# Side-chain replacements in a minibinder directed at a Fagaceae exonuclease-domain protein

The target is a 3'-5' exonuclease domain-containing protein from Fagaceae, and the sequence shown may represent only one domain. Its site combines a largely hydrophobic stretch near the N terminus with an acidic loop and helix from much later in the chain. A 94-residue minibinder spans this surface with two helices.

Target sequence: MFSTTNISPLSFLLDIGTFGIEIHDEKVKVSVADNSAVVVAKINELKCSLKRLEIHRHLVGIDFKSNQRGKVLLLCVENHCLIIQLCRLDCVPKTLKRFLADETICFVGTGMSNIVQVLQYDDIHCGAGIDVGYLAARIWKEPNIEGYGLVELAGEVGMNIKEPIGECPDWNDSVFSDEQMKYAVHNAYTSYVIGNELLHRKRYLRGPDSDFYLRWGGSPKNRSE

Starting binder sequence: MSEEELKELYNRIMLIFYRLVLKSIQKKFDYIREKYESGKLSEDKVKTYKRKLRKFYNQLKQMIKALKNSDDEEAKKLLEEAEELAEEIKKELK

A model of the two together, with the target as the first chain:
Amino acid sequence: MFSTTNISPLSFLLDIGTFGIEIHDEKVKVSVADNSAVVVAKINELKCSLKRLEIHRHLVGIDFKSNQRGKVLLLCVENHCLIIQLCRLDCVPKTLKRFLADETICFVGTGMSNIVQVLQYDDIHCGAGIDVGYLAARIWKEPNIEGYGLVELAGEVGMNIKEPIGECPDWNDSVFSDEQMKYAVHNAYTSYVIGNELLHRKRYLRGPDSDFYLRWGGSPKNRSE
Amino acid sequence: MSEEELKELYNRIMLIFYRLVLKSIQKKFDYIREKYESGKLSEDKVKTYKRKLRKFYNQLKQMIKALKNSDDEEAKKLLEEAEELAEEIKKELK
């Protein structure tokens, strides 16, 4: 059925801002969304990726970054990372607000109390957010690791993070370099990878306690750091 | 709504999205060109911008192919604009 003349123009628009980069020796697809139509379509792509996963792995890496001229929301599922340039949107799409408010999705990041707070300035409610360190401490029942940073937490799951990690952009820029995209998505992506590994190891190593994630899907509040 | 009316609606929506694609590529090309003119680009940015320009060029060529045989006057106008932008990007890639 398909010829080159039948390619949807929406697919072109979605592809413009999408590039492959390497993070921690893994190939990661990064999409920059600078308008509402791209945001809606990319969020629907992330939802489709989650539907293909087992319910206990409905996990999304999240981060928020800002400077004087811009702010971005970062979302990661598997090897797909989305940079949403909130500063370039006329308004926050309802599709994005519903996605973040979905209590069946576990949003993991670092500094989650700050992320939740700053999202409220854009009238965005994050329904089930948790710090990756807090998640790790609970799953492993080791309270001292709650204070670990991403480098230390990555080490606990067998990842070796090499610094420096990219270059900080002006978040309102029309184009990001590969090093700027790496810097942007690093925390959200790394939080996702750590969180996913923790949930996989918990399931693999534990029988009766493996339903922790399923019970969590309905929790209205999660403590974050 | 008839099949012909649905086809016309689809074509108008398609052209709106193609115009958004063209506008997005133009804006990103203008940004990259400004950065080249400003001077001091790191090796990473030079490499990244060249790769992104190649992608934009390839996307424009596919858009041009999709618009090439249309009888629609707005599609012909988009085609001309896309061809001009593709040539400008091609010059920068040299």
């Amino acid at each position: 059925m398909f010829s080159t003349t039948n390619i949807s123009p929406l697919s072109f628009l979605l592809d413009i801002g999408t590039f492959g980069i390497e993070i921690h020796d893994e190939k990661v697809k990064v999409s920059v969304a600078d308008n509402s139509a791209v945001v809606v379509a990319k969020i629907n792509e992330l939802k489709c990726s989650l539907k293909r996963l087992e319910i206990h792995r409905h996990l999304v890496g999240i981060d928020f970054k800002s400077n004087q001229r811009g702010k971005v929301l970062l979302l990661c599922v598997e090897n797909h990372c989305l940079i949403i340039q909130l500063c370039r949107l006329d308004c926050v799409p309802k599709t994005l607000k519903r996605f973040l408010a979905d209590e069946t999705i576990c949003f993991v990041g670092t500094g989650m109390s700050n992320i939740v707070q700053v999202l409220q300035y854009d009238d965005i409610h994050c329904g089930a957010g948790i710090d990756v360190g807090y998640l790790a401490a609970r799953i492993w029942k080791e309270p001292n690791i709650e204070g670990y940073g991403l480098v230390e937490l990555a080490g606990e799951v067998g990842m070796n993070i090499k610094e420096p990690i990219g270059e900080c952009p002006d978040w309102n820029d029309s184009v990001f370099s590969d090093e700027q995209m790496k810097y942007a998505v690093h925390n959200a992506y790394t939080s996702y990878v750590i969180g996913n590994e923790l949930l996989h190891r918990k399931r693999y190593l534990r029988g009766p306690d493996s339903d922790f994630y399923l019970r969590w899907g309905g929790s209205p509040k999660n403590r974050s750091e | 709504m008839s099949e012909e009316e649905l086809k016309e609606l689809y074509n108008r929506i398609m052209l709106i999205f193609y115009r958004l694609v063209l506008k997005s590529i133009q804006k990103k090309f203008d940004y990259i060109r400004e950065k080249y003119e400003s001077g001091k680009l790191s090796e990473d940015k030079v490499k990244t911008y060249k790769r992104k320009l190649r992608k934009f060029y390839n996307q424009l060529k596919q858009m041009i192919k999709a618009l090439k045989n249309s009888d629609d006057e707005e599609a012909k106008k988009l085609l001309e604009e896309a061809e001009e932008l593709a040539e400008e990007i091609k010059k920068e890639l040299k």

All structures described here, and every gain, loss or lack of change, are computed estimates rather than measurements. Each variant is built on the working design, the best sequence up to that point, and compared with it. Replacements always refer to the binder.

## The polar center and the acidic loop

K55->Q replaces a helix 2 lysine that forms a salt bridge with target D15, hydrogen bonds to the backbone of D15 and T18, and lies against F19. The variant is predicted to destabilize the complex severely. No reliable binding geometry emerges, possibly because the shorter, neutral glutamine cannot supply lysine's combination of charge and reach.

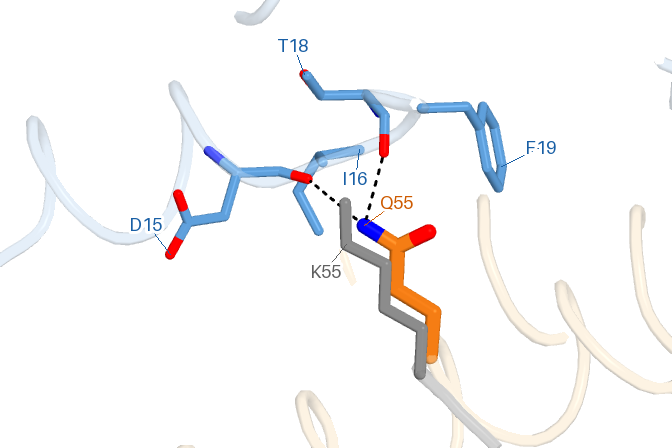
K55->Q beside target D15, T18 and F19, with the old side chain in gray, the new one in orange and target residues in blue. Here and below, any dashes link polar atoms that lie close in one sampled model; the discussion ignores those that don't recur across predictions.

Y31->Q/R51->H/Q59->A alters both helices. Binder Y31 covers target D173 to V175, binder R51 pairs with target D178, and binder Q59 meets target D15 and I16. The combination scores below the working design. Q31 keeps the loop contacts and adds hydrogen bonds to its backbone, but H51 loses the salt bridge and A59 the hydrogen bond to target D15. These losses plausibly outweigh the gain.

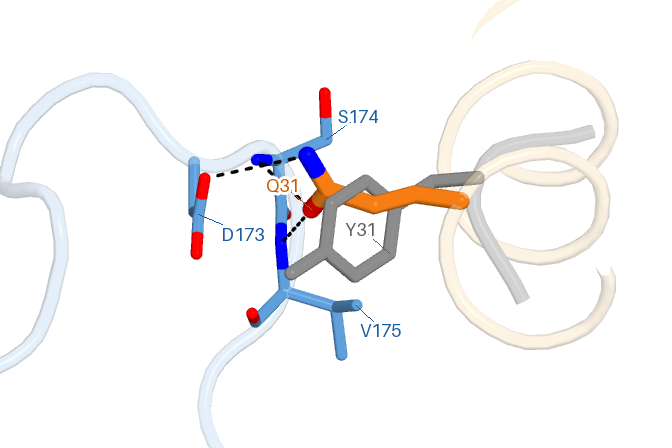
Y31->Q beside target D173, S174 and V175.

K52->Q removes a charge from a helix 2 residue that rests on target F19 and hydrogen bonds to the F176 backbone. The calculation favors this replacement, and it enters the working design. Glutamine preserves both interactions, so its own contacts do not explain the improvement. Adjustments elsewhere, including a new hydrogen bond from binder S24 to target D34, may contribute.

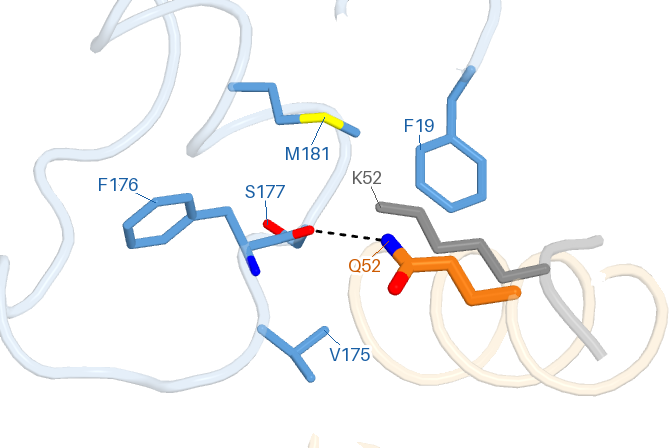
K52->Q with target F19, F176 and S177.

Y31->Q/Y49->D/Q59->E replaces two tyrosines that lie against target V175, one from each helix, and a glutamine that hydrogen bonds to target D15. It is strongly disfavored by the calculation, and the binder cannot be placed with confidence. Two added carboxylates may be repelled by this acidic site, particularly the one next to D15.

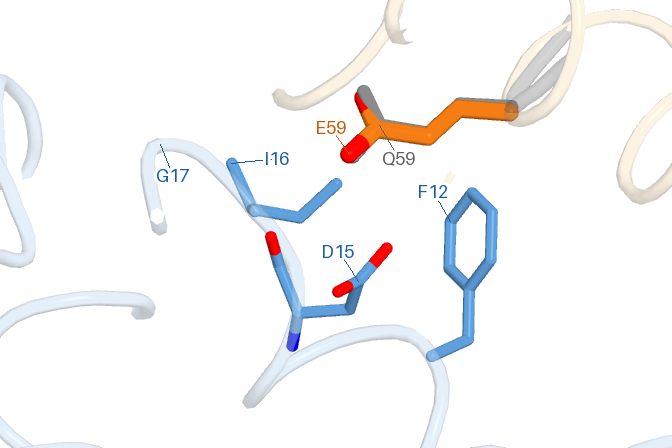
Q59->E laid onto the earlier design's pose, with target F12, D15 and I16.

## The charged margins

K27->D/I32->H/K45->R changes a helix 1 lysine near target R88, an isoleucine on target V175, and a helix 2 lysine paired with target E167. The variant scores far below the working design. D27 finds no stable partner, H32 still meets V175, and R45 trades the salt bridge for hydrogen bonds to target S177 and Q180. The lost ion pair and a more polar neighbor for V175 are both possible causes.

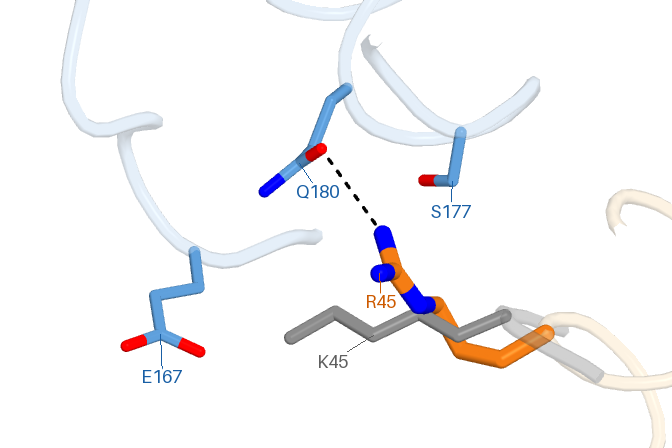
K45->R among target E167, S177 and Q180.

K45->L replaces only the lysine paired with target E167, and is predicted to destabilize the complex. Leucine merely grazes target S177 and Q180. Both replacements at this position lose the salt bridge, suggesting that it is useful.

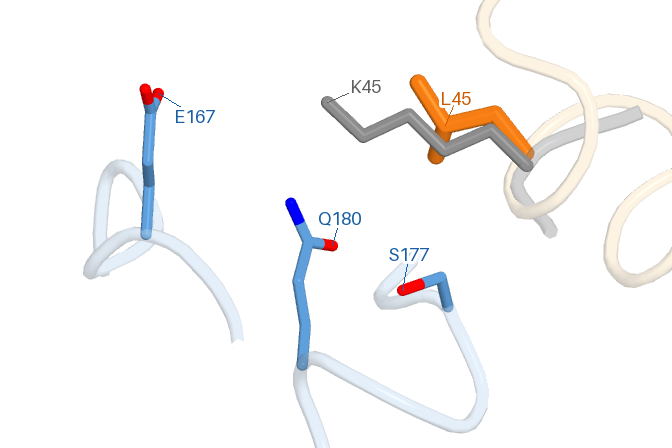
K45->L among target E167, S177 and Q180.

## The helix 1 face and its neighbors

K28->Y/Y31->L/K55->R exchanges the lysines paired with target D34 and D15, along with the tyrosine over the acidic loop. A large predicted destabilization follows. The binder shifts, leaving Y28 and L31 with only glancing contacts, while R55 retains the D15 salt bridge and backbone hydrogen bonds. This pattern points toward the helix 1 replacements, although it does not isolate them.

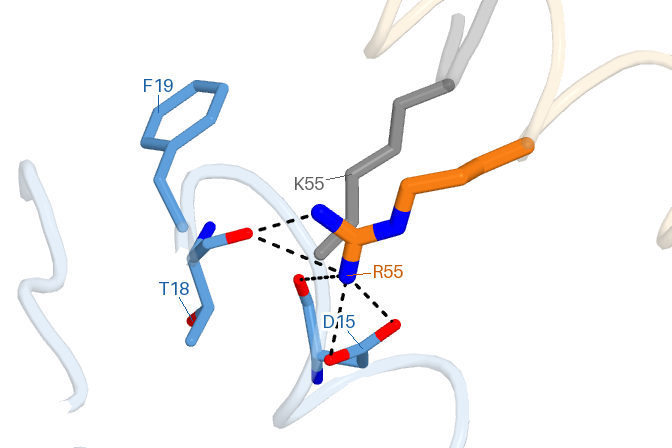
K55->R beside target D15, T18 and F19.

N11->M/Y18->N changes two helix 1 residues that touch target F2, with Y18 also reaching target F12. Predicted stability is essentially unchanged. M11 has no persistent contact and N18 lies against target P9, so the contacts with F2 appear dispensable.

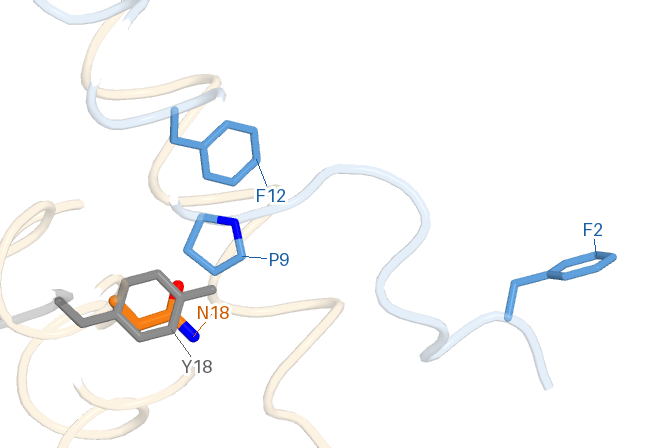
Y18->N with target F2, P9 and F12.

F17->Q/Y31->F replaces a phenylalanine on target F12 and L13, and a tyrosine that hydrogen bonds to target D173. The variant scores above the working design, and both replacements are kept. Q17 sits against target L13 and A37, while F31 covers D173 to V175 without the hydrogen bond. The ring seems sufficient there, but either replacement could account for the gain.

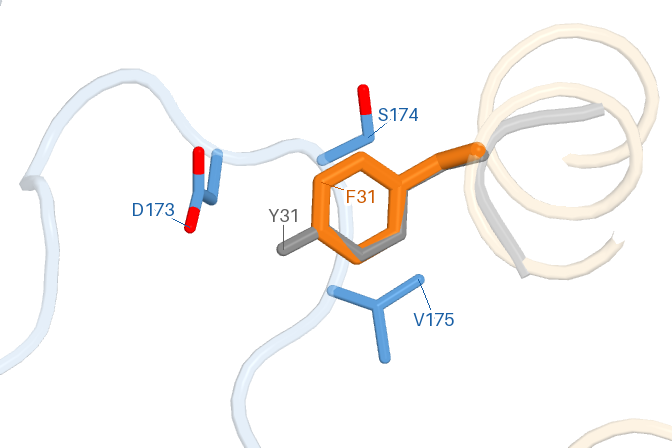
Y31->F against target D173, S174 and V175.

## The surface around target F19 and D178

R51->E/Q52->E/A66->E places three glutamates on helix 2. Binder R51 pairs with target D178, binder Q52 bonds to the target F176 backbone, and both touch target F19, whereas A66 has no regular partner. The calculation disfavors the variant. E51 disengages, E52 keeps only F19, and E66 brushes target F2 and T5. Binder K55 also loses its salt bridge. Added negative charge probably suits this surface poorly.

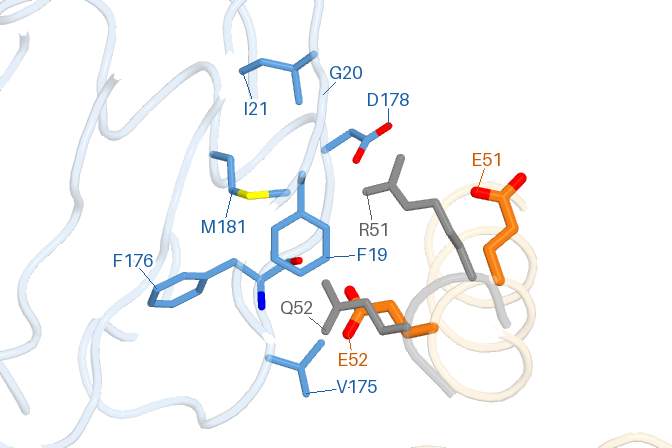
R51->E/Q52->E near target F19, G20, F176 and D178.

K55->F puts an aromatic ring in place of the lysine bonded to target D15 and T18. The result scores below the working design. Phenylalanine still contacts target F19 but makes none of the polar interactions, suggesting that packing alone is insufficient here.

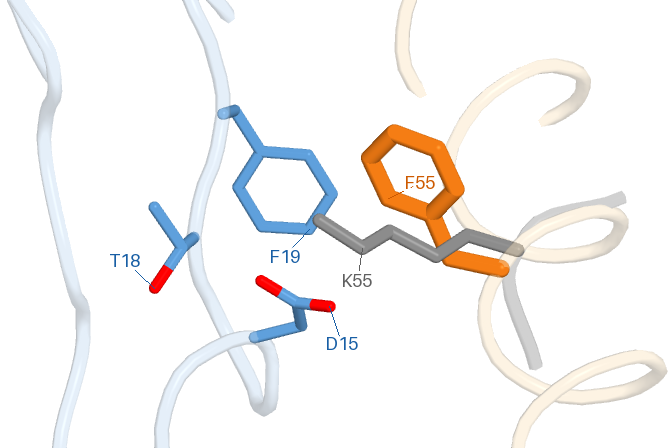
K55->F beside target D15, T18 and F19.

D44->I removes a helix 2 aspartate that hydrogen bonds to target S177 but lies near the acidic E167, D178 and E179. The computed effect is neutral. Isoleucine makes no lasting contact, and relief of repulsion may offset the lost hydrogen bond.

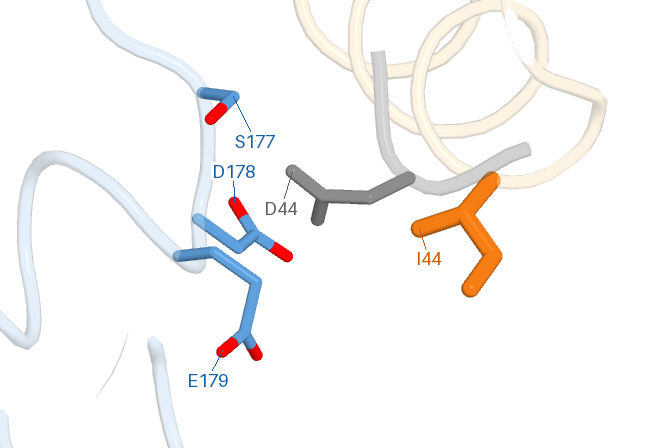
D44->I near target S177, D178 and E179.

K28->W replaces the helix 1 lysine that pairs with target D34 and lies along S174 and V175. It is predicted to destabilize the complex greatly. Tryptophan reaches target F19, V32 and V175, but the binder moves and its F31 loses contact with target D173 and S174. Both the added bulk and the missing charge may be responsible.

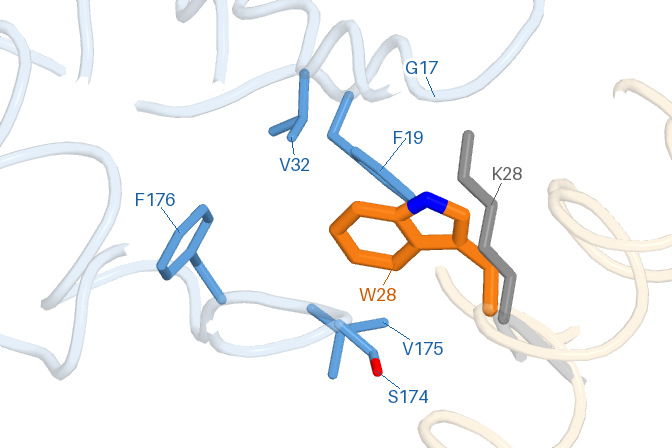
K28->W with the old binder laid onto the new pose, near target F19, V32 and V175.

## The N-terminal hydrophobic patch

Y18->F/K61->L/A66->M changes a tyrosine on target F12 and two helix 2 residues without consistent target contacts. The combination is predicted to stabilize the complex, and all three replacements are carried forward. F18 meets target P9 and F12, M66 reaches target I7, P9 and F12, and L61 remains unengaged. Broader hydrophobic coverage is a likely explanation, though the individual contributions are unresolved.

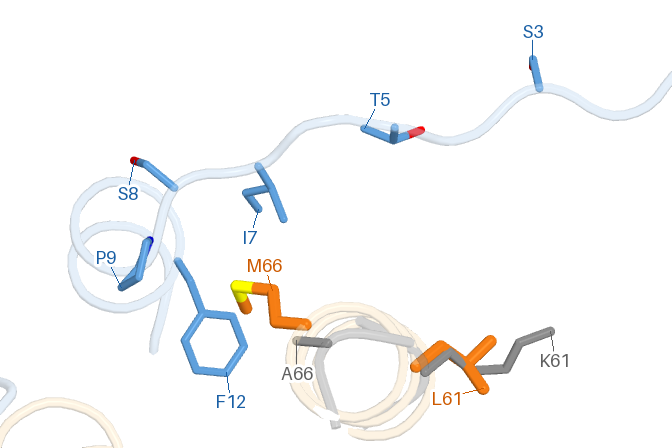
K61->L/A66->M with target I7, P9 and F12.

Q17->D/K65->H replaces the glutamine on target L13 and A37 and a helix 2 lysine that skims target T4. This pair is disfavored by the calculation. D17 contacts target P9 instead, H65 has no stable partner, and binder S24 loses its hydrogen bond to target D34. A short, charged side chain may fit poorly beside the hydrophobic patch.

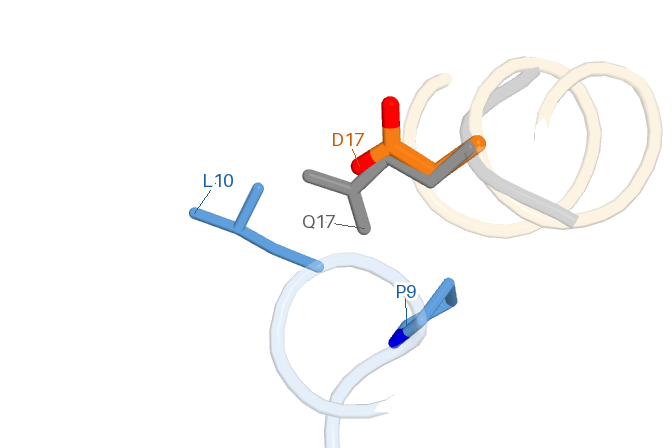
Q17->D with the old binder laid onto the new pose, near target P9 and L10.

## The surface around target V175 and D34

K28->I/Y49->R alters two residues that meet target V175 from different helices. The variant scores far below the working design and yields no dependable bound structure. Disrupted packing around V175 is plausible, but there are no contacts from which to confirm it.

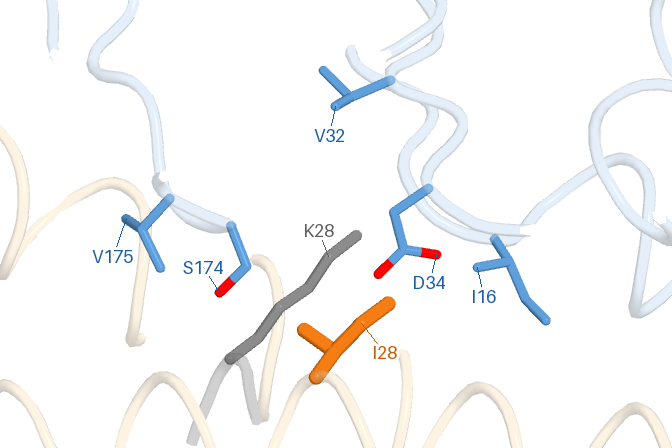
K28->I near target D34, S174 and V175.

K27->R keeps the positive charge of a helix 1 residue close to target R88. It scores level with the working design and is not retained. Arginine gains a salt bridge to target D34 but remains near R88, where repulsion may limit the benefit.

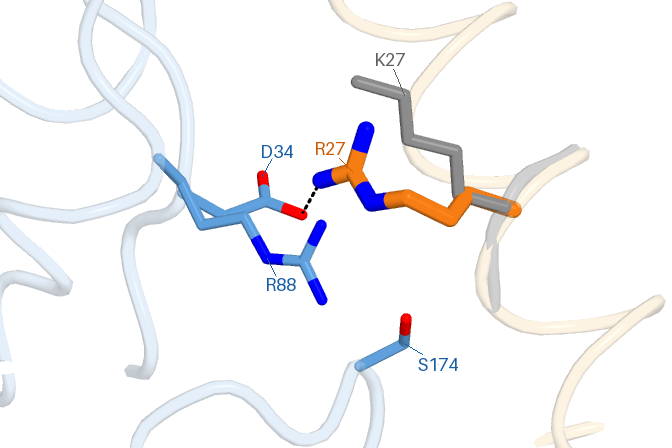
K27->R with target D34, R88 and S174.

## The complete interface

The best design carries F17->Q/Y18->F/Y31->F/K52->Q/K61->L/A66->M. It scores far above the starting design, and its interface is predicted with confidence.

Final binder sequence: MSEEELKELYNRIMLIQFRLVLKSIQKKFDFIREKYESGKLSEDKVKTYKRQLRKFYNQLLQMIKMLKNSDDEEAKKLLEEAEELAEEIKKELK

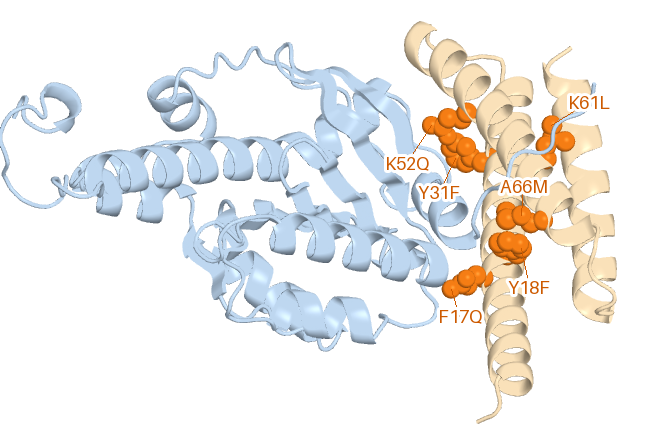
The final complex, with the target in pale blue, the binder in pale orange and side chains that differ from the start as orange spheres.

The predictions favor hydrophobic coverage of two target patches. Binder M14, F18, V21, M63 and M66 together cover target I7, P9, F12 and I16, with neutral Q17 alongside. Binder K28, F31, I32 and Y49 surround target V175, where the ring at position 31 needs no hydroxyl. Every variant that puts an aromatic or branched residue in place of K28 scores far lower, although only tryptophan is tested alone.

Along helix 2, the calculation favors polar side chains matched to the target's acids and exposed backbone. Binder K45, R51 and K55 pair with target E167, D178 and D15, respectively, and single replacements support keeping both lysines. Glutamines at binder positions 52 and 59 supply hydrogen bonds to the target F176 backbone and to D15. Binder positions 11, 27 and 44 tolerate some change. The predictions argue against adding carboxylates along the contact face, replacing K28, or trading the helix 2 salt bridges for hydrophobic contacts.